# Designing a minibinder for a DUF2019 protein

The target is a DUF2019 domain-containing protein from Eubacteriales.

Target sequence: MKDYYNTFVDLSLQGCKKDDYADKQKVKKNNAAFKKLYSMQDEMRQNVSEEIWYKLLNHEDDRVKVHAATFCLKINILVEQAIVTLEKIRDDSGDSTISFSAKMVLQLYKDGSLL

Starting binder: GLEKLLEKVDDVLIGFGVPKSDRKFVLKVVKNIMEEGDKEVKQYESIDTVFPVLKKLLGDEPKSKEISSQIVELAVDYIKNN

Here is the predicted structure of the unmutated complex.
């Protein structure tokens, strides 16, 4: 059985490199982690309990929380809790990069544009 | 197409007075994001990358967030239609 919780956490954290994104090979490497994470969406929708999603939304790392909240919004589970989580990160995170990410996910969701 | 997205992004950068060398760097970053990955990956890379790039070039200022927000919106619109 695949450990969806720890795999989700690990992949969420790998995709946060901020090195020179003008380098096409580095972009390909970063895309591999996110590609793997987002390729699991349908599988996780079918096999991951609401309790595990709740645990991910309450993870200690805000980067994990943003990805988890995004997935919850996309698969329509724990939507109200995902929104509250993103609002808190947007407003309260000391990391402007993660605050921006939470803001954009919320904005795109509210606009009907979140992919 | 992609060239039209890059033109729109450049127009935003010009409108905020961003120097040409910085604009070229941002355009290259956006191009690289849009050339690889599925739609969700392209969206997430845009959200996670554009502001850190603008922050590095222009500082952690409201201007950088505003430019980044507009660029992410343009990128997502492009992804939806292509």
């Amino acid at each position: 059985m695949k450990d969806y919780y720890n795999t989700f956490v690990d992949l969420s954290l790998q995709g946060c490199k901020k090195d020179d994104y003008a380098d096409k090979q580095k972009v390909k490497k970063n895309n591999a982690a996110f590609k793997k994470l987002y390729s699991m969406q349908d599988e996780m929708r079918q096999n991951v309990s609401e309790e595990i999603w709740y645990k991910l939304l309450n993870h200690e790392d805000d980067r994990v929380k943003v990805h988890a909240a995004t997935f919850c919004l996309k698969i329509n589970i724990l939507v109200e809790q995902a929104i509250v989580t993103l609002e808190k990160i947007r407003d309260d995170s000391g990391d402007s990069t993660i605050s921006f990410s939470a803001k954009m996910v919320l904005q795109l969701y509210k606009d009907g544009s979140l992919l | 197409g992609l060239e039209k997205l890059l033109e729109k992004v450049d127009d935003v950068l010009i409108g905020f007075g961003v120097p040409k060398s910085d604009r070229k760097f941002v355009l290259k970053v956006v191009k690289n994001i849009m050339e690889e990955g599925d739609k969700e990956v392209k969206q997430y890379e845009s959200i996670d990358t554009v502001f850190p790039v603008l922050k590095k070039l222009l500082g952690d200022e409201p201007k950088s967030k505003e430019i980044s927000s507009q660029i992410v919106e343009l990128a997502v619109d492009y992804i939806k239609n292509n």

All structures and binding effects here are computational predictions rather than laboratory measurements.

## Tyr44 to Asn

Tyr44 to Asn: keep or toss, compared with the incumbent (the best design so far)?

Prediction: Either; binding is about the same, so the starting design stays. In binder helix 3, tyrosine rests against target Tyr38, His67 and Thr70. Asparagine keeps only Tyr38 but hydrogen-bonds to it, perhaps offsetting the lost surface.

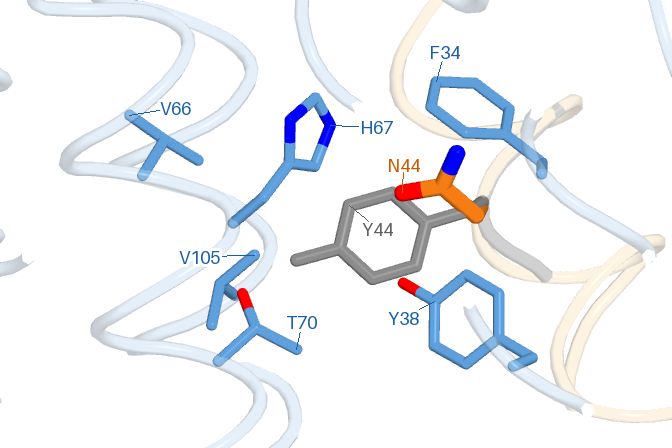
Tyr44 to Asn near target Tyr38, His67 and Thr70, with the old side chain gray, the new orange and target residues blue. Only one of the repeated predictions is pictured each time, with dashes for its possible hydrogen bonds; the discussion ignores those that don't recur across predictions.

## Asp60 to Asn and Lys65 to Glu

Would these replacements leave predicted binding unaffected?

Prediction: Yes, essentially. The binder's loop residue 60 loses its hydrogen bond to target Ser96, while binder Glu61 gains one. Glu65 in helix 4 meets target Phe100 and forms a salt bridge with Lys103, without net benefit.

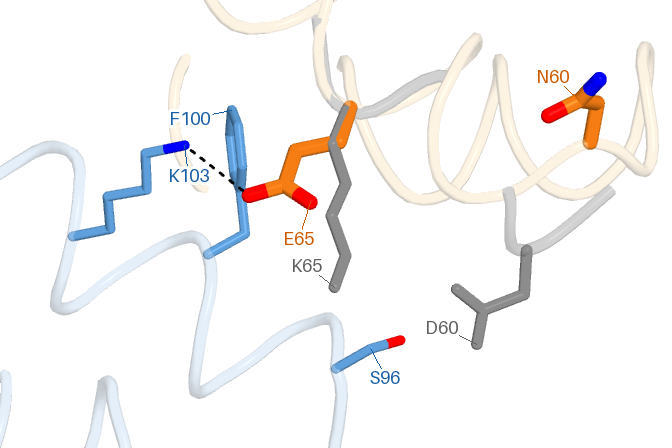
Asp60 to Asn and Lys65 to Glu, with target Ser96, Phe100 and Lys103.

## Ile33 to Met and Lys65 to Arg

Could you tell me whether this variant is expected to bind more tightly or more loosely?

Prediction: Neither; it binds about as well. Binder position 33, in helix 2, makes no lasting contact either way. Arg65 lies against target Phe100, which lysine only grazes.

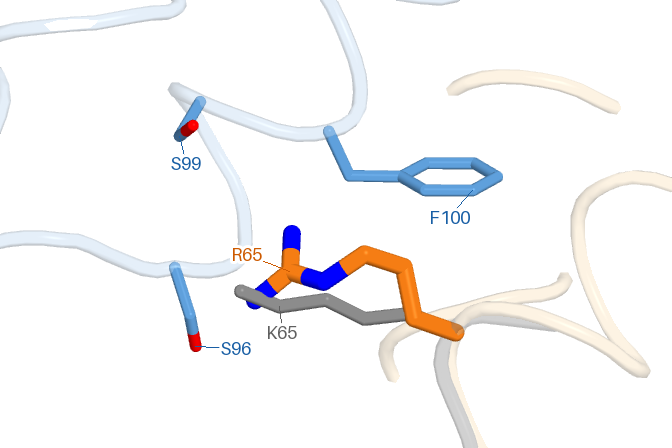
Lys65 to Arg near target Ser96 and Phe100.

## Thr49 to Ile

A colleague expects this variant to bind more poorly. Do you agree?

Prediction: No, binding is comparable. Both side chains reach from binder helix 3 to target Tyr21, so the threonine hydroxyl seems dispensable.

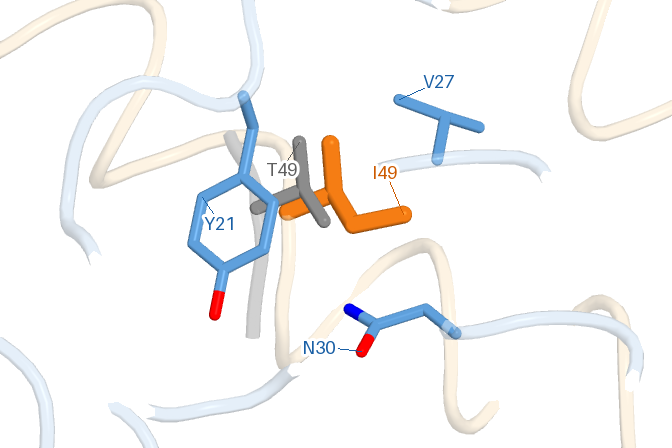
Thr49 to Ile near target Tyr21.

## Phe25 to Tyr

Is this replacement likely to make the binder stickier?

Prediction: No, likely unchanged. Either ring in binder helix 2 leans on target Ala22, and the added hydroxyl finds no steady partner.

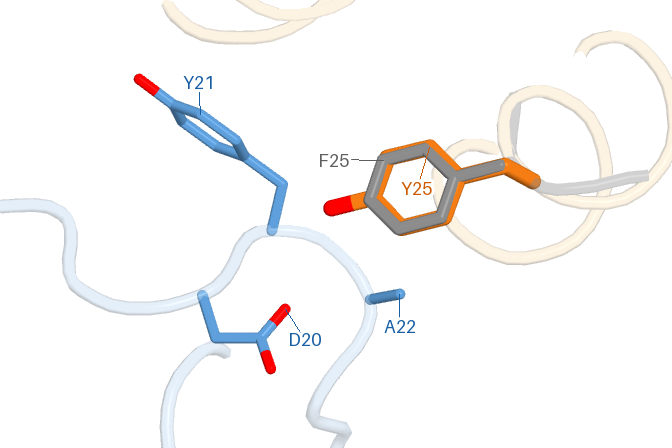
Phe25 to Tyr near target Asp20, Tyr21 and Ala22.

## Glu40 to Arg

True or false: this variant and the incumbent are predicted to bind about equally?

Prediction: True. Arginine in binder helix 3 retains target Tyr38, reaches Leu115 and hydrogen-bonds to Gln41. Contacts lost elsewhere, with target Asn31 and Ser96, may cancel those gains.

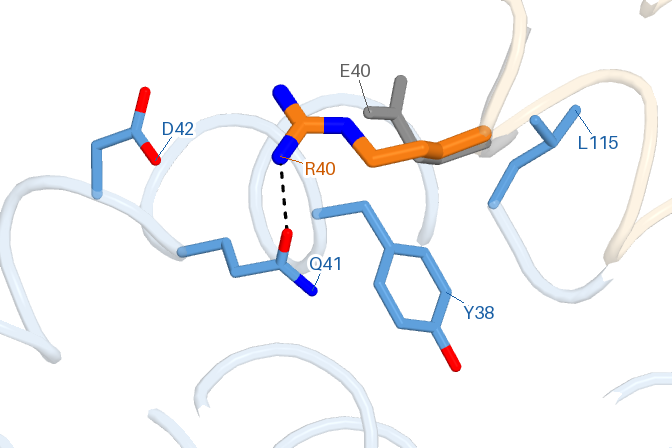
Glu40 to Arg near target Tyr38, Gln41 and Leu115.

## Lys28 to Arg and Val29 to Ile

Keep or toss this pair?

Prediction: Either; binding holds level. These conservative replacements in binder helix 2 preserve their respective contacts with target Ala22 and Tyr21.

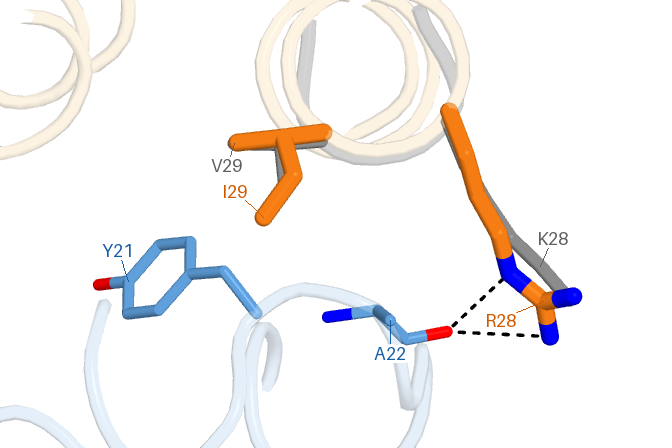
Lys28 to Arg and Val29 to Ile, with target Tyr21 and Ala22.

## Lys39 to His

Is it true that this replacement leaves predicted binding unaffected?

Prediction: Yes, essentially. Both residues, early in binder helix 3, only brush target Leu115, so this position probably contributes little.

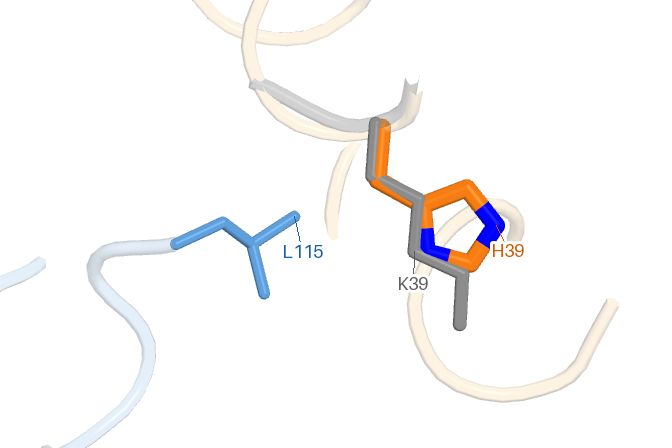
Lys39 to His near target Leu115.

## Glu45 to His

Would you expect a tighter or looser hold from this variant?

Prediction: Neither; binding is similar. Glutamate in binder helix 3 lies against target Phe34, whereas histidine touches Asn30, an apparently even trade.

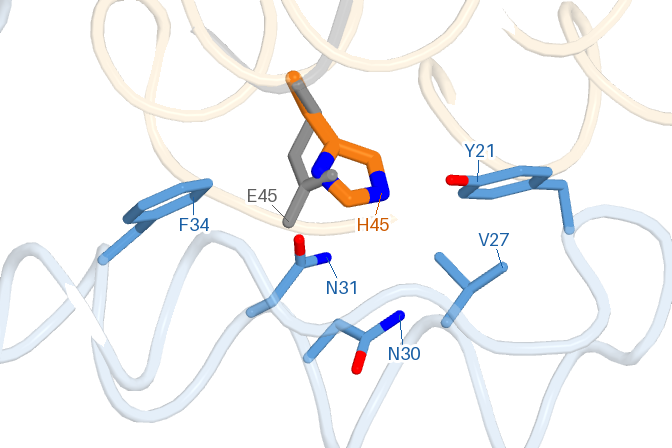
Glu45 to His near target Asn30 and Phe34.

## Tyr44 to Phe

My colleague predicts poorer binding for this variant. What is your view?

Prediction: Binding is comparable. The binder's ring still meets target Tyr38, His67 and Thr70, and adds Phe34. The hydroxyl appears unnecessary.

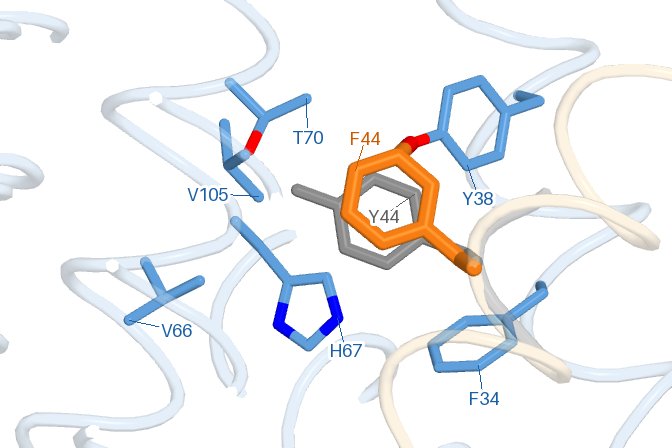
Tyr44 to Phe among target Phe34, Tyr38, His67 and Thr70.

## Lys28 to Met and Glu35 to Pro

Is this pair likely to make the binder stickier?

Prediction: No, likely far less sticky. Binder Met28 retains target Ala22, but Pro35 gives up the salt bridge to target Lys24. Proline, lacking a backbone amide hydrogen, may also distort the end of helix 2. It is the likelier cause, though neither replacement is tested alone.

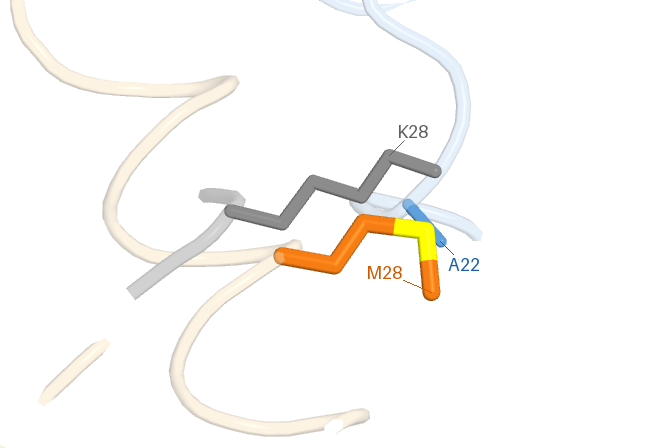
Lys28 to Met near target Ala22.

## Gln43 to Asn

Claim: this variant and the incumbent have about equal predicted binding. True or false?

Prediction: False; the variant binds worse and is dropped. Glutamine in binder helix 3 touches target Leu108 and Leu115 and hydrogen-bonds to the Leu115 backbone. Asparagine sustains none of this, probably because it is one carbon shorter.

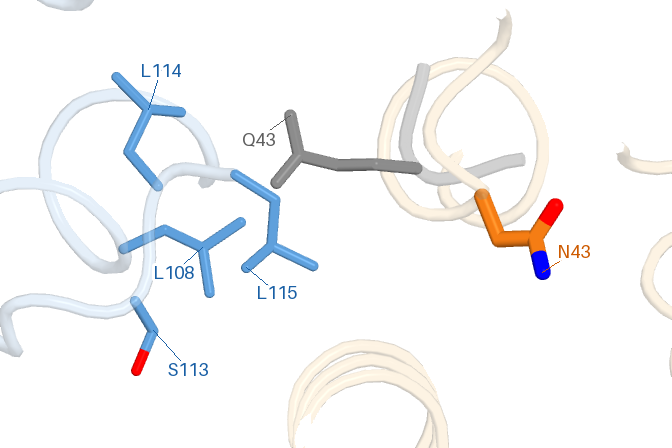
Gln43 to Asn near target Leu108 and Leu115.

## Glu45 to Ser

Keep or toss, binding-wise?

Prediction: Keep; binding improves, and this variant becomes the incumbent. The binder trades glutamate's contact with target Phe34 for a serine hydrogen bond to Asn31. Binder Asp48 now meets Phe34, and binder Glu36 pairs with target Lys35. Since histidine brings no gain, a small polar side chain may fit here best.

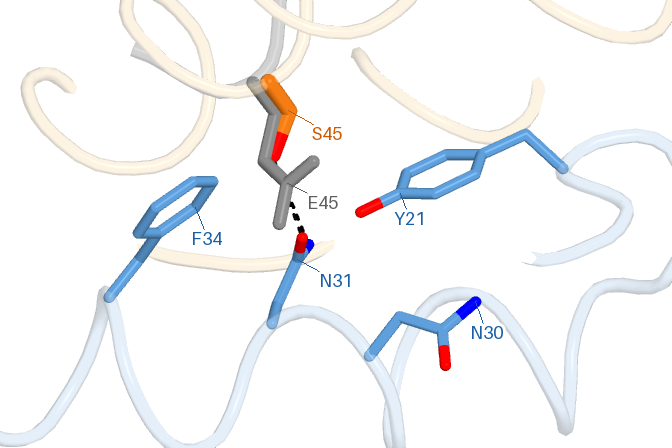
Glu45 to Ser near target Asn31 and Phe34.

## Tyr44 to Gln and Lys65 to Asn

Would these replacements leave the new incumbent's predicted binding unaffected?

Prediction: No, binding rises, and both are carried forward with Ser45. Binder Gln44 gives up target Thr70, but meets Phe34 and hydrogen-bonds to Tyr38. Binder Asn65 settles against target Phe100, previously only skimmed, and hydrogen-bonds to Lys103. Both amides can combine surface contact with a polar bond, but the credit cannot be divided.

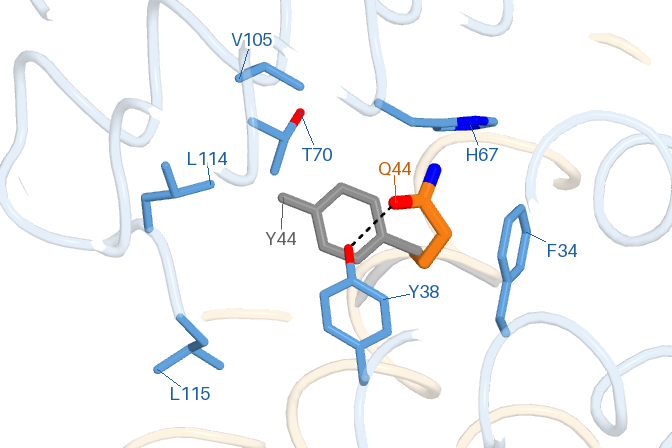
Tyr44 to Gln near target Phe34, Tyr38 and Thr70.

## Val72 to Phe

Could you say whether this variant is expected to bind more tightly or more loosely?

Prediction: More loosely, so valine stays. In binder helix 4, valine nestles against target Phe100 and Met104, while phenylalanine meets Met104 and Leu108. Binder Glu73 also loses its hydrogen bond to target Gln107, and binder Glu40 its salt bridge to target Lys74. The ring may be too bulky for this hydrophobic patch.

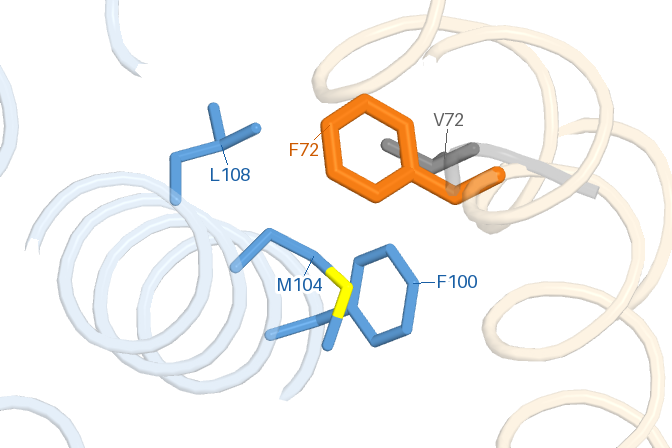
Val72 to Phe near target Phe100, Met104 and Leu108.

## Phe25 to Tyr and Gln43 to Met

My colleague expects this pair to weaken binding. Is that so?

Prediction: No, binding is comparable, and the incumbent stays. Binder Tyr25 now hydrogen-bonds to target Asp20. Binder Met43 loses the backbone hydrogen bond but spans target Leu108, Leu114 and Leu115, suggesting that a long nonpolar side chain can stand in for glutamine.

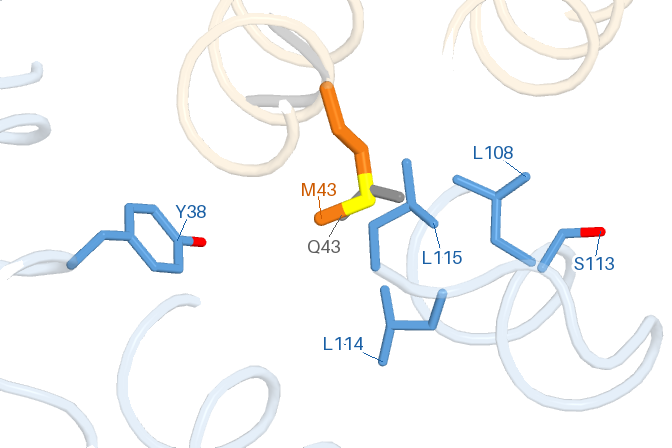
Gln43 to Met near target Leu108, Leu114 and Leu115.

## Gln43 to Ala and Phe51 to Ala

Are these replacements likely to make the binder stickier?

Prediction: No, likely much less sticky. Binder Ala43 touches only target Leu115, losing Leu108 and the hydrogen bond. Further along helix 3, Ala51 retains target Phe100 but loses Ser96 and Thr97. Either truncation, or both, could leave a costly gap.

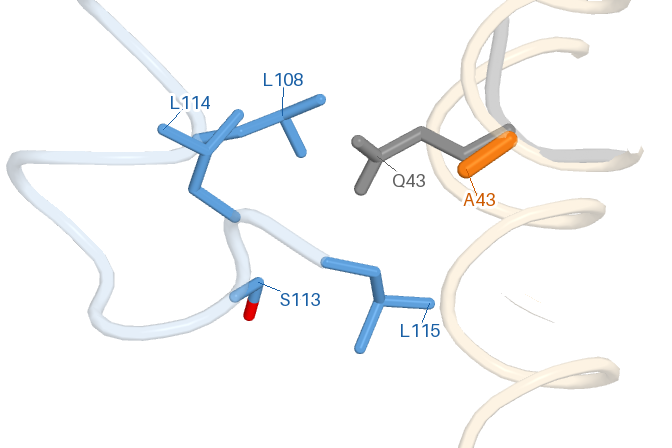
Gln43 to Ala near target Leu108 and Leu115.

## Phe25 to Leu and Ser69 to Trp

True or false: predicted binding is about equal to the incumbent's?

Prediction: False; the variant binds worse. Binder Leu25 scarcely reaches target Ala22. Trp69 in helix 4 spreads across target Phe100, Lys103, Met104 and Gln107, but the hydrogen bonds from binder positions 65 and 69 to Lys103 vanish. Either replacement could be responsible.

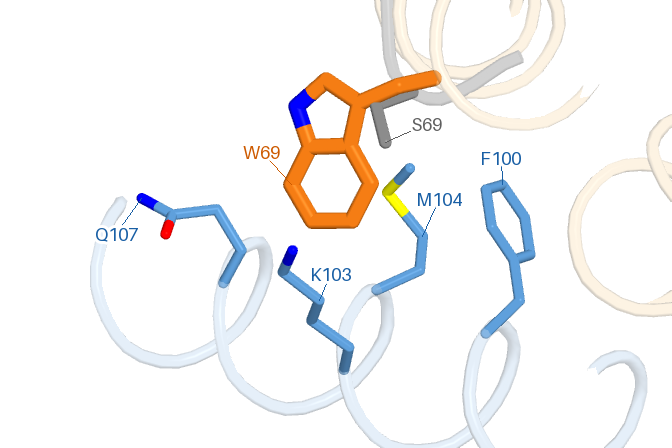
Ser69 to Trp near target Phe100, Lys103, Met104 and Gln107.

## Gln44 to Ile and Val76 to Leu

Keep or toss this pair?

Prediction: Toss; binding worsens sharply. Binder Ile44 still touches target Phe34 and Tyr38 but cannot hydrogen-bond. Leu76 in helix 4 keeps target Leu108 and loses Ser113. Since phenylalanine is tolerated at 44 earlier, lost polarity alone is a doubtful explanation; shape at either position may matter.

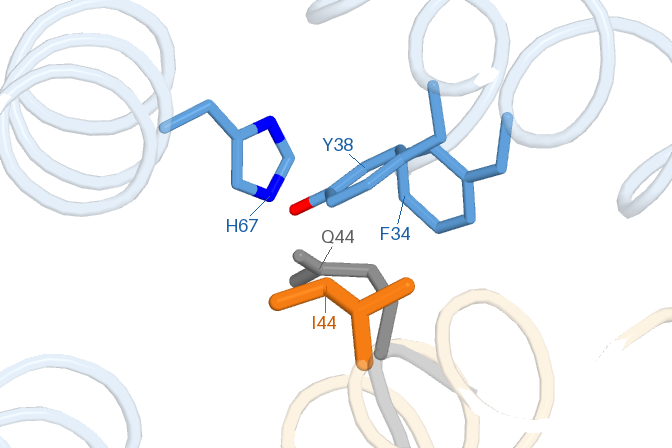
Gln44 to Ile near target Phe34 and Tyr38.

## The resulting design

The best predicted binder carries Tyr44 to Gln, Glu45 to Ser and Lys65 to Asn, and its interface is modelled with confidence.

Final binder: GLEKLLEKVDDVLIGFGVPKSDRKFVLKVVKNIMEEGDKEVKQQSSIDTVFPVLKKLLGDEPKSNEISSQIVELAVDYIKNN

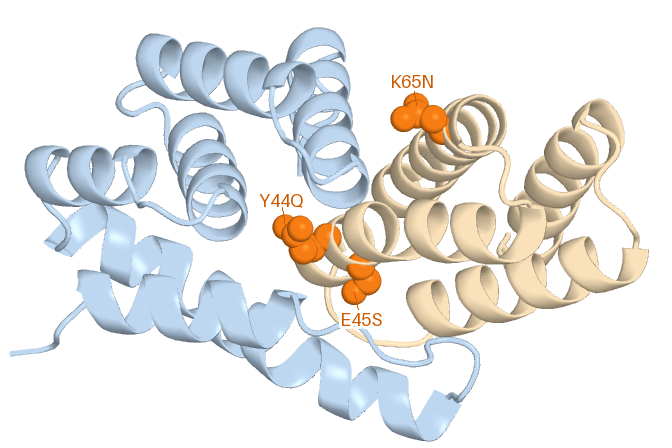
The final complex, with the target pale blue, the binder pale orange and side chains that differ from the start as orange spheres.

## What this target wants

The predictions favor a small polar residue at binder position 45, facing target Asn31, and a long side chain at 43, glutamine or methionine, reaching target Leu108 and Leu115. They favor Gln44 and Asn65 as a pair, hydrogen-bonding to target Tyr38 and Lys103.

Binder Ile47, Phe51, Val72 and Val76 cover the target's hydrophobic stretch of Phe100, Met104 and Leu108, where valine at 72 is preferred to a ring. Binder helix 2 holds the target's Tyr21 and Ala22 loop, with binder Glu35 pairing with target Lys24. The replacements tried at binder positions 39, 40 and 49 make little predicted difference.

The predictions argue against shortening binder residue 43 or placing phenylalanine at 72. Pro35, Ala51, Trp69, Leu25, Ile44 and Leu76 also warrant caution in the binder, though each fares poorly only as part of a pair. Added contacts alone do not ensure better predicted binding.